# Shaping a Nanobody Interface with a Plant RNA Polymerase Subunit

The target is a subunit of DNA-directed RNA polymerase from rosids, or possibly one domain of it. The site combines strands rich in aromatic side chains with loops bearing charged and aliphatic ones.

Target sequence: MFLPHKGDILEGVVHHVYRLGVFLRCGPVKYVFLSARKMPNYRYVVGEKPVFLHDDLARIEKDVVVRFEVLGVRWIERREDITKEFMMLASLQGDMLGPVTGPDGLDL

Starting nanobody: EVQLVESGGGQVETGGSLRLSCQASGSTSSILVLAWFRQRPGKEREFVATIFLFIGPTTYGSSVKGRFTISRDNAKSTVYLQMNSLKPEDTAVYYCYAELRNSVSWGQGTQVTVSS

Every structure and outcome here is computed, and none rests on a binding measurement. Each variant is compared with the parent sequence, the best design so far. Numbering is sequential along each chain, with no antibody scheme, and residues belong to the binder unless marked as the target's.

## CDR1 and CDR2 at the aromatic strands

I55R replaces a CDR2 isoleucine that rests against target H16 and forms a backbone hydrogen bond with target Y18. Carrying I55R, the modelled complex appears far less stable. No reliable placement emerges, perhaps because a long, charged side chain fits poorly among these rings. The parent sequence stays.

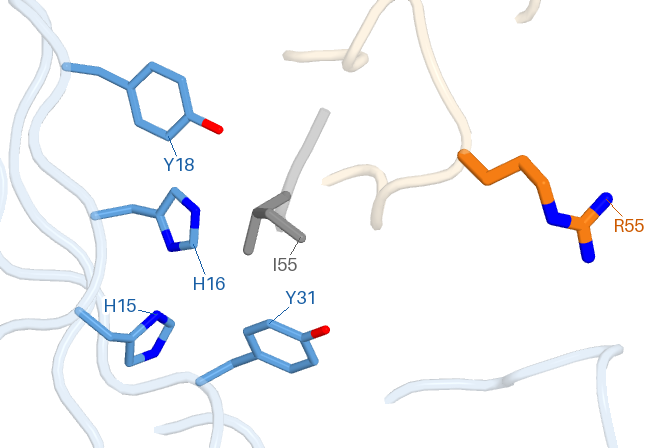
I55R laid onto the parent's pose, with the old side chain gray, the new one orange and target H15, H16, Y18 and Y31 blue. These views use one predicted model apiece and draw its polar contacts as dashes; the text goes by what most predictions agree on, which may be fewer bonds.

L32K+F54L changes a CDR1 residue and a CDR2 residue that both graze target Y18. With this pair applied, predicted binding strengthens. K32 now lies against that ring, which may suit lysine's long stem and positive charge. I55 shifts its backbone hydrogen bond to target Y31 and meets target F23. Both substitutions are kept.

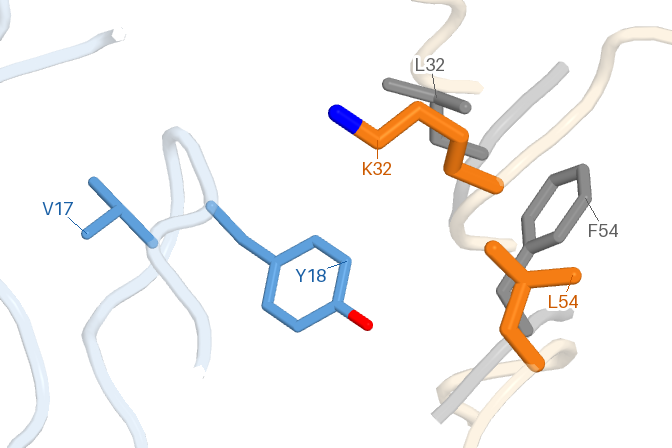
L32K+F54L beside target V17 and Y18.

I55R+P57F alters CDR2 residues that both touch target F23 and Y31. The prediction is a much worse binder, with no dependable pose, and the pair is dropped. Arginine is the likelier cause, since it has a similar effect alone.

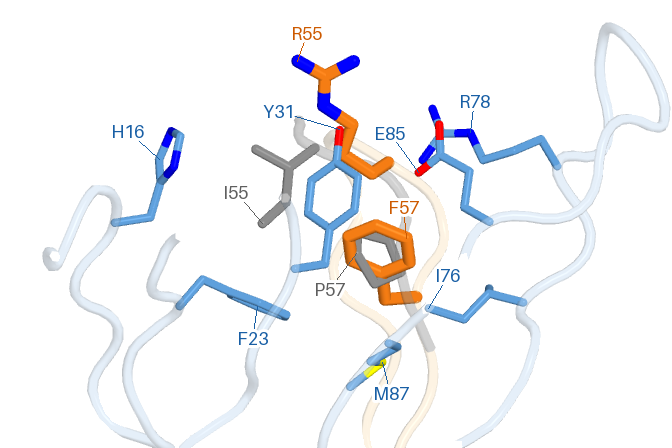
I55R+P57F near target H16, F23, Y31, I76 and M87.

L54F restores phenylalanine where leucine skims target Y18. It renders the binder less potent in the model, so leucine stays. The ring also only skims target Y18, and R101 gains a salt bridge to target E48, so the contacts do not explain the loss. The reversal does isolate a preference for leucine when K32 is present.

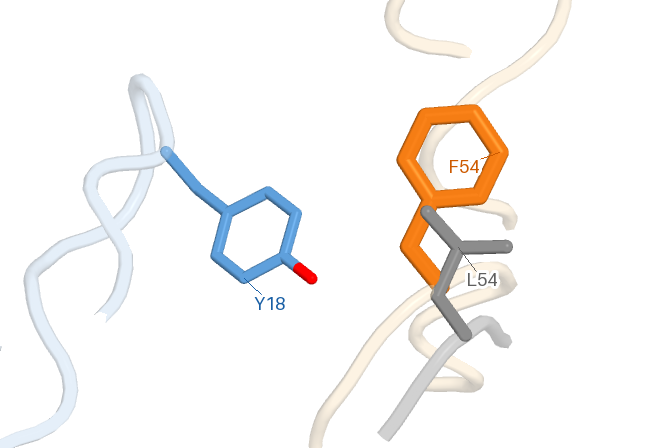
L54F beside target Y18.

## CDR3, the target loops and the adjoining rings

N102L replaces a CDR3 asparagine lying against target V46. The computed call on binding is favorable, and it joins the parent sequence. Leucine covers target V46 and G47, plausibly a better match for this nonpolar patch. The salt bridge from R101 to target E48 also appears, although L54F shows that it guarantees no gain.

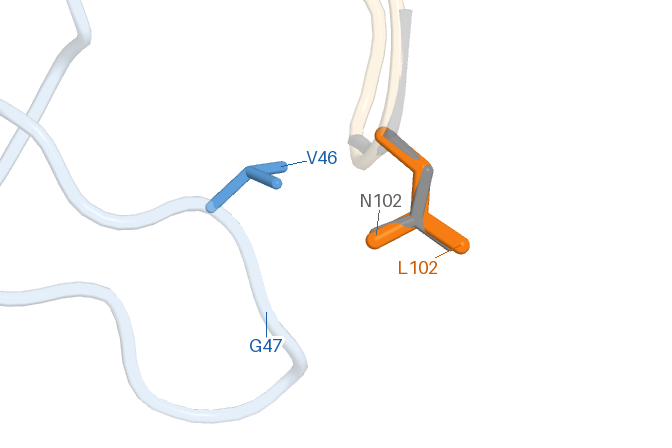
N102L beside target V46 and G47.

F52P removes a CDR2 ring nestled among target Y18, F23 and F33. The thing to know is that it greatly weakens the predicted interaction. No convincing pose remains, probably because proline both removes aromatic packing and constrains the backbone. F52 stays.

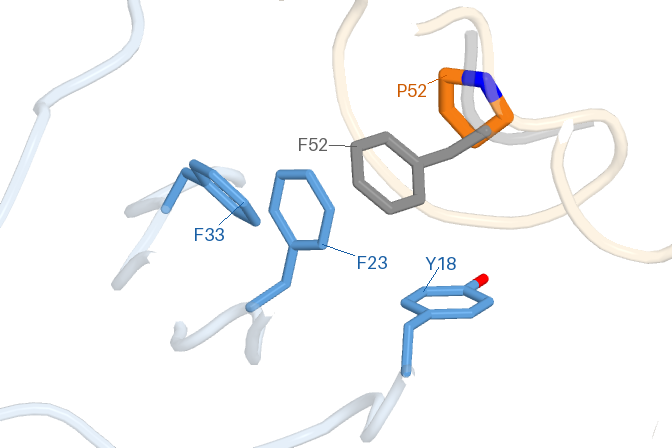
F52P laid onto the parent's pose, with target Y18, F23 and F33.

G56E+Y97V changes a CDR2 glycine without lasting target contact and a CDR3 tyrosine that leans on target L20. Carrying both, the modelled complex appears far less stable, and neither is kept. The pose is uncertain. Lost glycine flexibility or lost cover for target L20 could each be responsible.

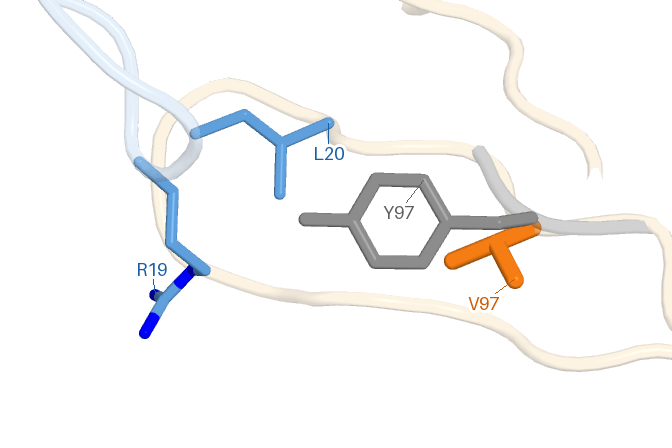
Y97V laid onto the parent's pose, with target R19 and L20.

## The hydrophobic face and its rim

V33S+P57F replaces a CDR1 valine touching target Y18 and a CDR2 proline touching target F23, Y31 and I76. With these applied, binding is expected to strengthen, and both are carried forward. S33 makes no steady contact, while F57 spreads across target F23, F33, M87 and L89. F52 also reaches target L20, and L54 takes over target H16 from I55. Broader hydrophobic burial is a plausible reason, though this variant cannot apportion the credit.

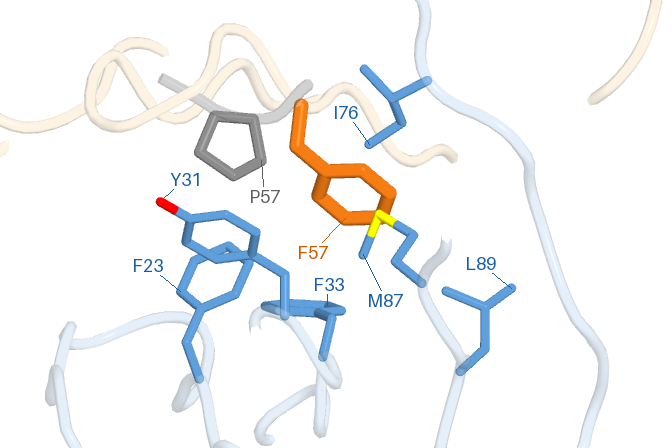
P57F among target F23, Y31, F33, I76, M87 and L89.

L54I+V104L changes a CDR2 leucine against target H16 and Y31 and a CDR3 valine against target R19. This is predicted to be a much worse binder and is set aside. L104 keeps its partner, but I54 disengages and F52 loses target L20. Isoleucine's branching near the backbone may disturb CDR2, although V104L could contribute.

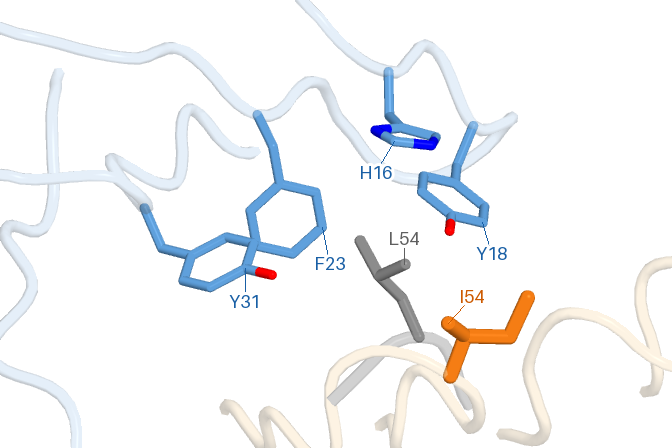
L54I near target H16, Y18, F23 and Y31.

L53D puts an acid at a CDR2 position with no stable target contact. It renders the binder more potent in the prediction and enters the parent sequence. D53 hydrogen-bonds to target Y18, K32 bonds to the backbone of target V17, and L54 reaches target F23. An idle nonpolar side chain seems to have become a polar anchor.

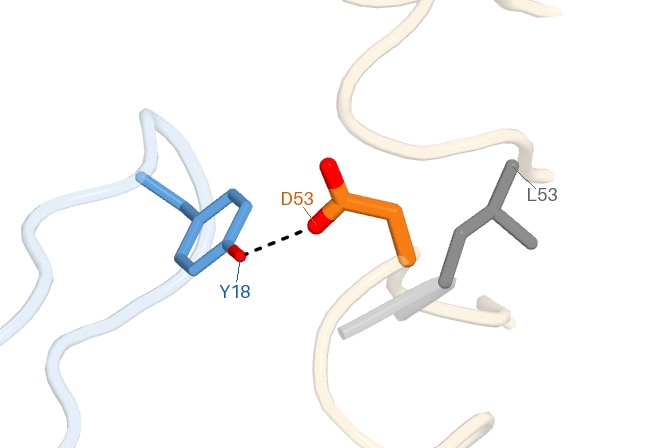
L53D beside target Y18.

## Around target R19 and L20

Y97E+S103T alters CDR3, where Y97 brushes target R19 and L20 and S103 brushes target R19. The computed call is neutral, and the parent sequence stands. E97 forms a salt bridge with target R19 and E99 hydrogen-bonds to target Y44, but F57 loses target L89. That loss, or the cost of stripping water from charges, may cancel the gains.

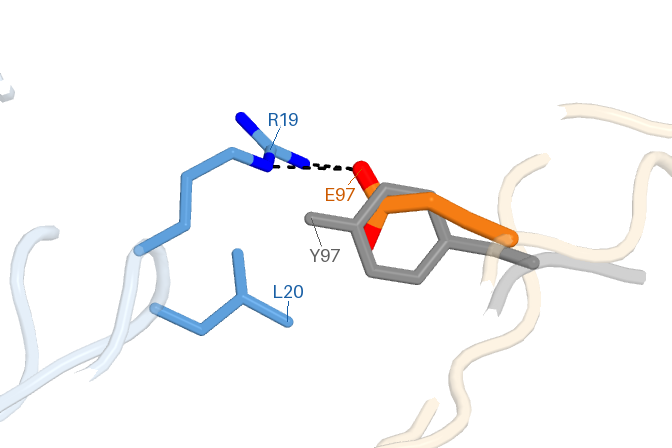
Y97E beside target R19 and L20.

F52V+S103D shrinks the CDR2 residue contacting target Y18, L20, F23 and F33, and replaces the serine grazing target R19. The main point is that it sharply weakens the predicted interaction, so it is discarded. V52 meets target R43 and V45 instead, and both the F37 contact with target L20 and the R101 salt bridge vanish. This displacement suggests, as F52P does, that the ring holds the binder in register.

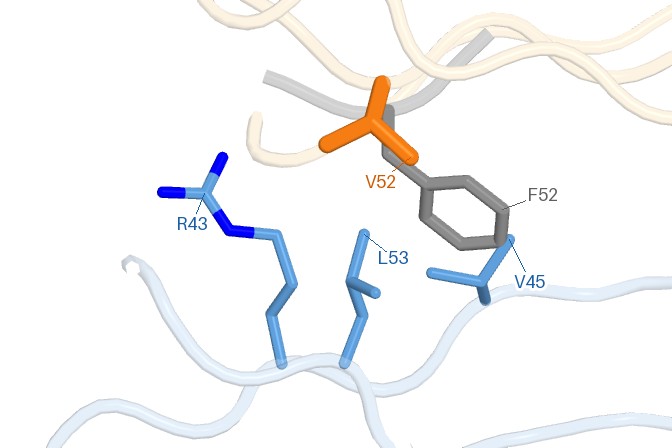
F52V with the parent laid onto the new pose, near target R43, V45 and L53.

Y97W+R101G enlarges the ring brushing target R19 and L20 and removes the arginine paired with target E48. Carrying both, the modelled complex appears about as stable as that of the parent sequence, which is retained. W97 presses more closely on target R19 and L20, and L102 gains a backbone hydrogen bond to target R19. These gains may offset the lost salt bridge and the contacts given up by K32 and F37.

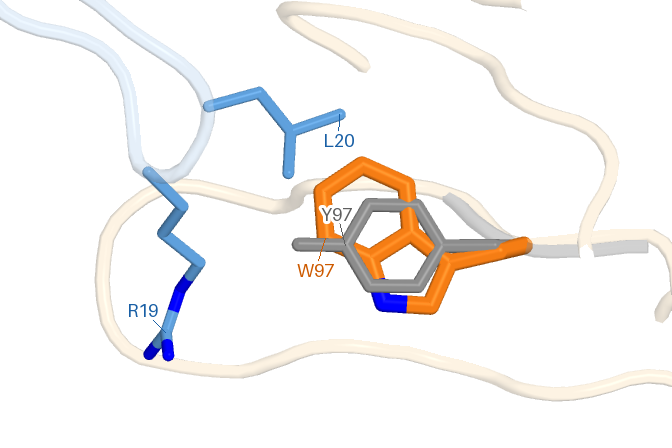
Y97W beside target R19 and L20.

## Side-chain fit along the strands

F57V trims the CDR2 side chain spanning target F23, F33, I76, M87 and L89. When it is applied, predicted binding weakens greatly, so F57 stays. Valine reaches only target F23 and is presumably too short to cover the patch.

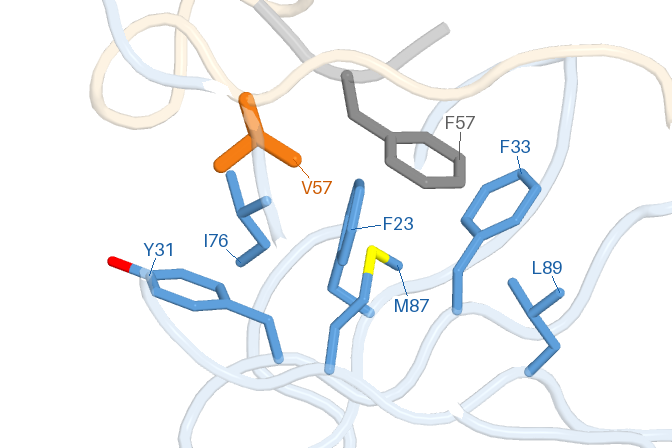
F57V among target F23, Y31, F33, I76, M87 and L89.

K32R+S33H changes CDR1, where K32 touches target Y18 and bonds to the backbone of target V17, and S33 grazes target Y18. The expected result is a much worse binder, and neither substitution is adopted. R32 preserves lysine's contacts, while H33 settles against target Y18 and L20, and F52 loses the latter. Histidine may crowd F52, but its effect is not isolated.

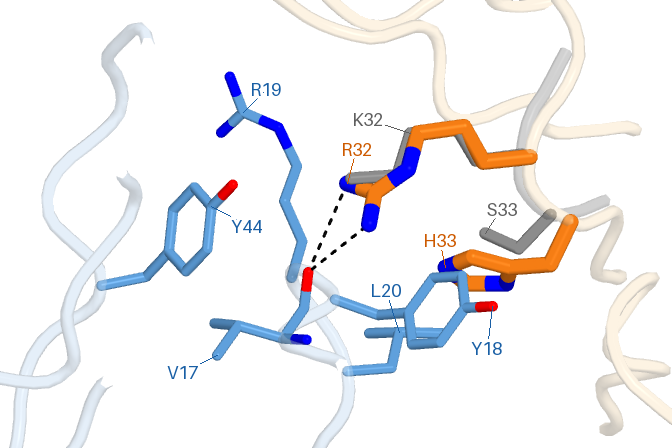
K32R+S33H near target V17, Y18, R19, L20 and Y44.

I55T+S103T replaces the CDR2 isoleucine against target Y31 and the CDR3 serine skimming target R19. The computed call is strongly unfavorable, leaving the parent sequence in place. The threonines keep those contacts and F37 loses target L20, which hardly explains so large a drop. Because S103T also occurs in a neutral variant, added polarity at position 55 is the likelier cause.

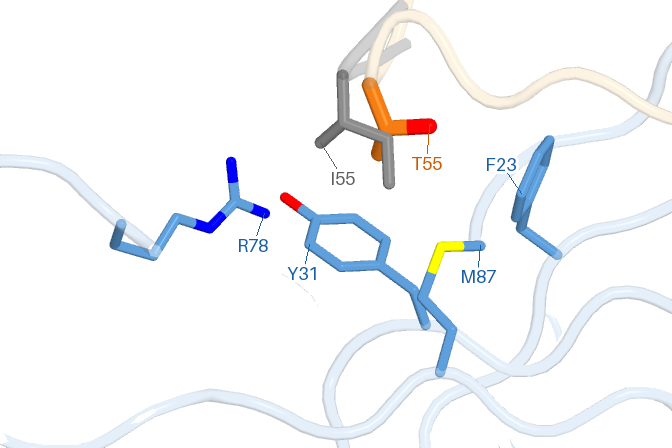
I55T near target F23, Y31, R78 and M87.

## The whole interface

The best design carries L32K+V33S+L53D+F54L+P57F+N102L. It is predicted to bind far better than the starting nanobody, with a confidently modelled interface.

Final sequence: EVQLVESGGGQVETGGSLRLSCQASGSTSSIKSLAWFRQRPGKEREFVATIFDLIGFTTYGSSVKGRFTISRDNAKSTVYLQMNSLKPEDTAVYYCYAELRLSVSWGQGTQVTVSS

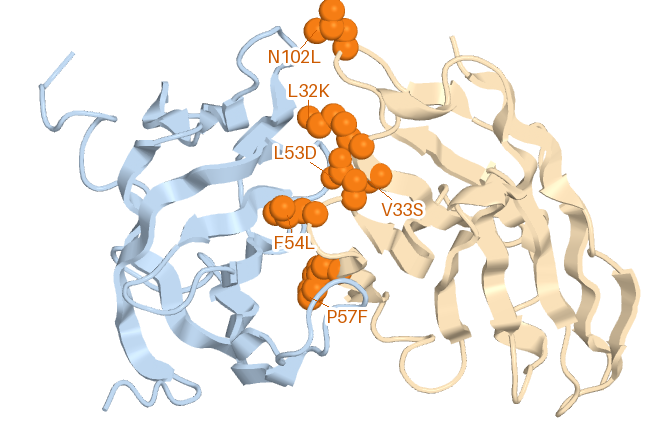
The final complex, with the target pale blue, the binder pale orange and the side chains that differ from the start as orange spheres.

The predictions favor a hydrophobic CDR2 built on phenylalanines: F52 against target Y18, L20, F23 and F33, and F57 extending toward target I76, M87 and L89. Between them, leucine at 54 and isoleucine at 55 suit the surface around target Y31. At the rim, the favored designs place K32 and D53 beside target Y18 and keep position 33 small. In CDR3, they offer a nonpolar L102 to the loop at target V46 and G47, while E99 and V104 hold target R19.

Positions 97 and 101 tolerate some paired changes, and an added salt bridge need not improve predicted binding. The models chiefly disfavor shrinking either CDR2 ring or placing arginine at 55. On the less certain evidence of paired substitutions, they also disfavor threonine at 55, branching near the backbone at 54, bulk at 33, and glutamate at 56 combined with valine at 97.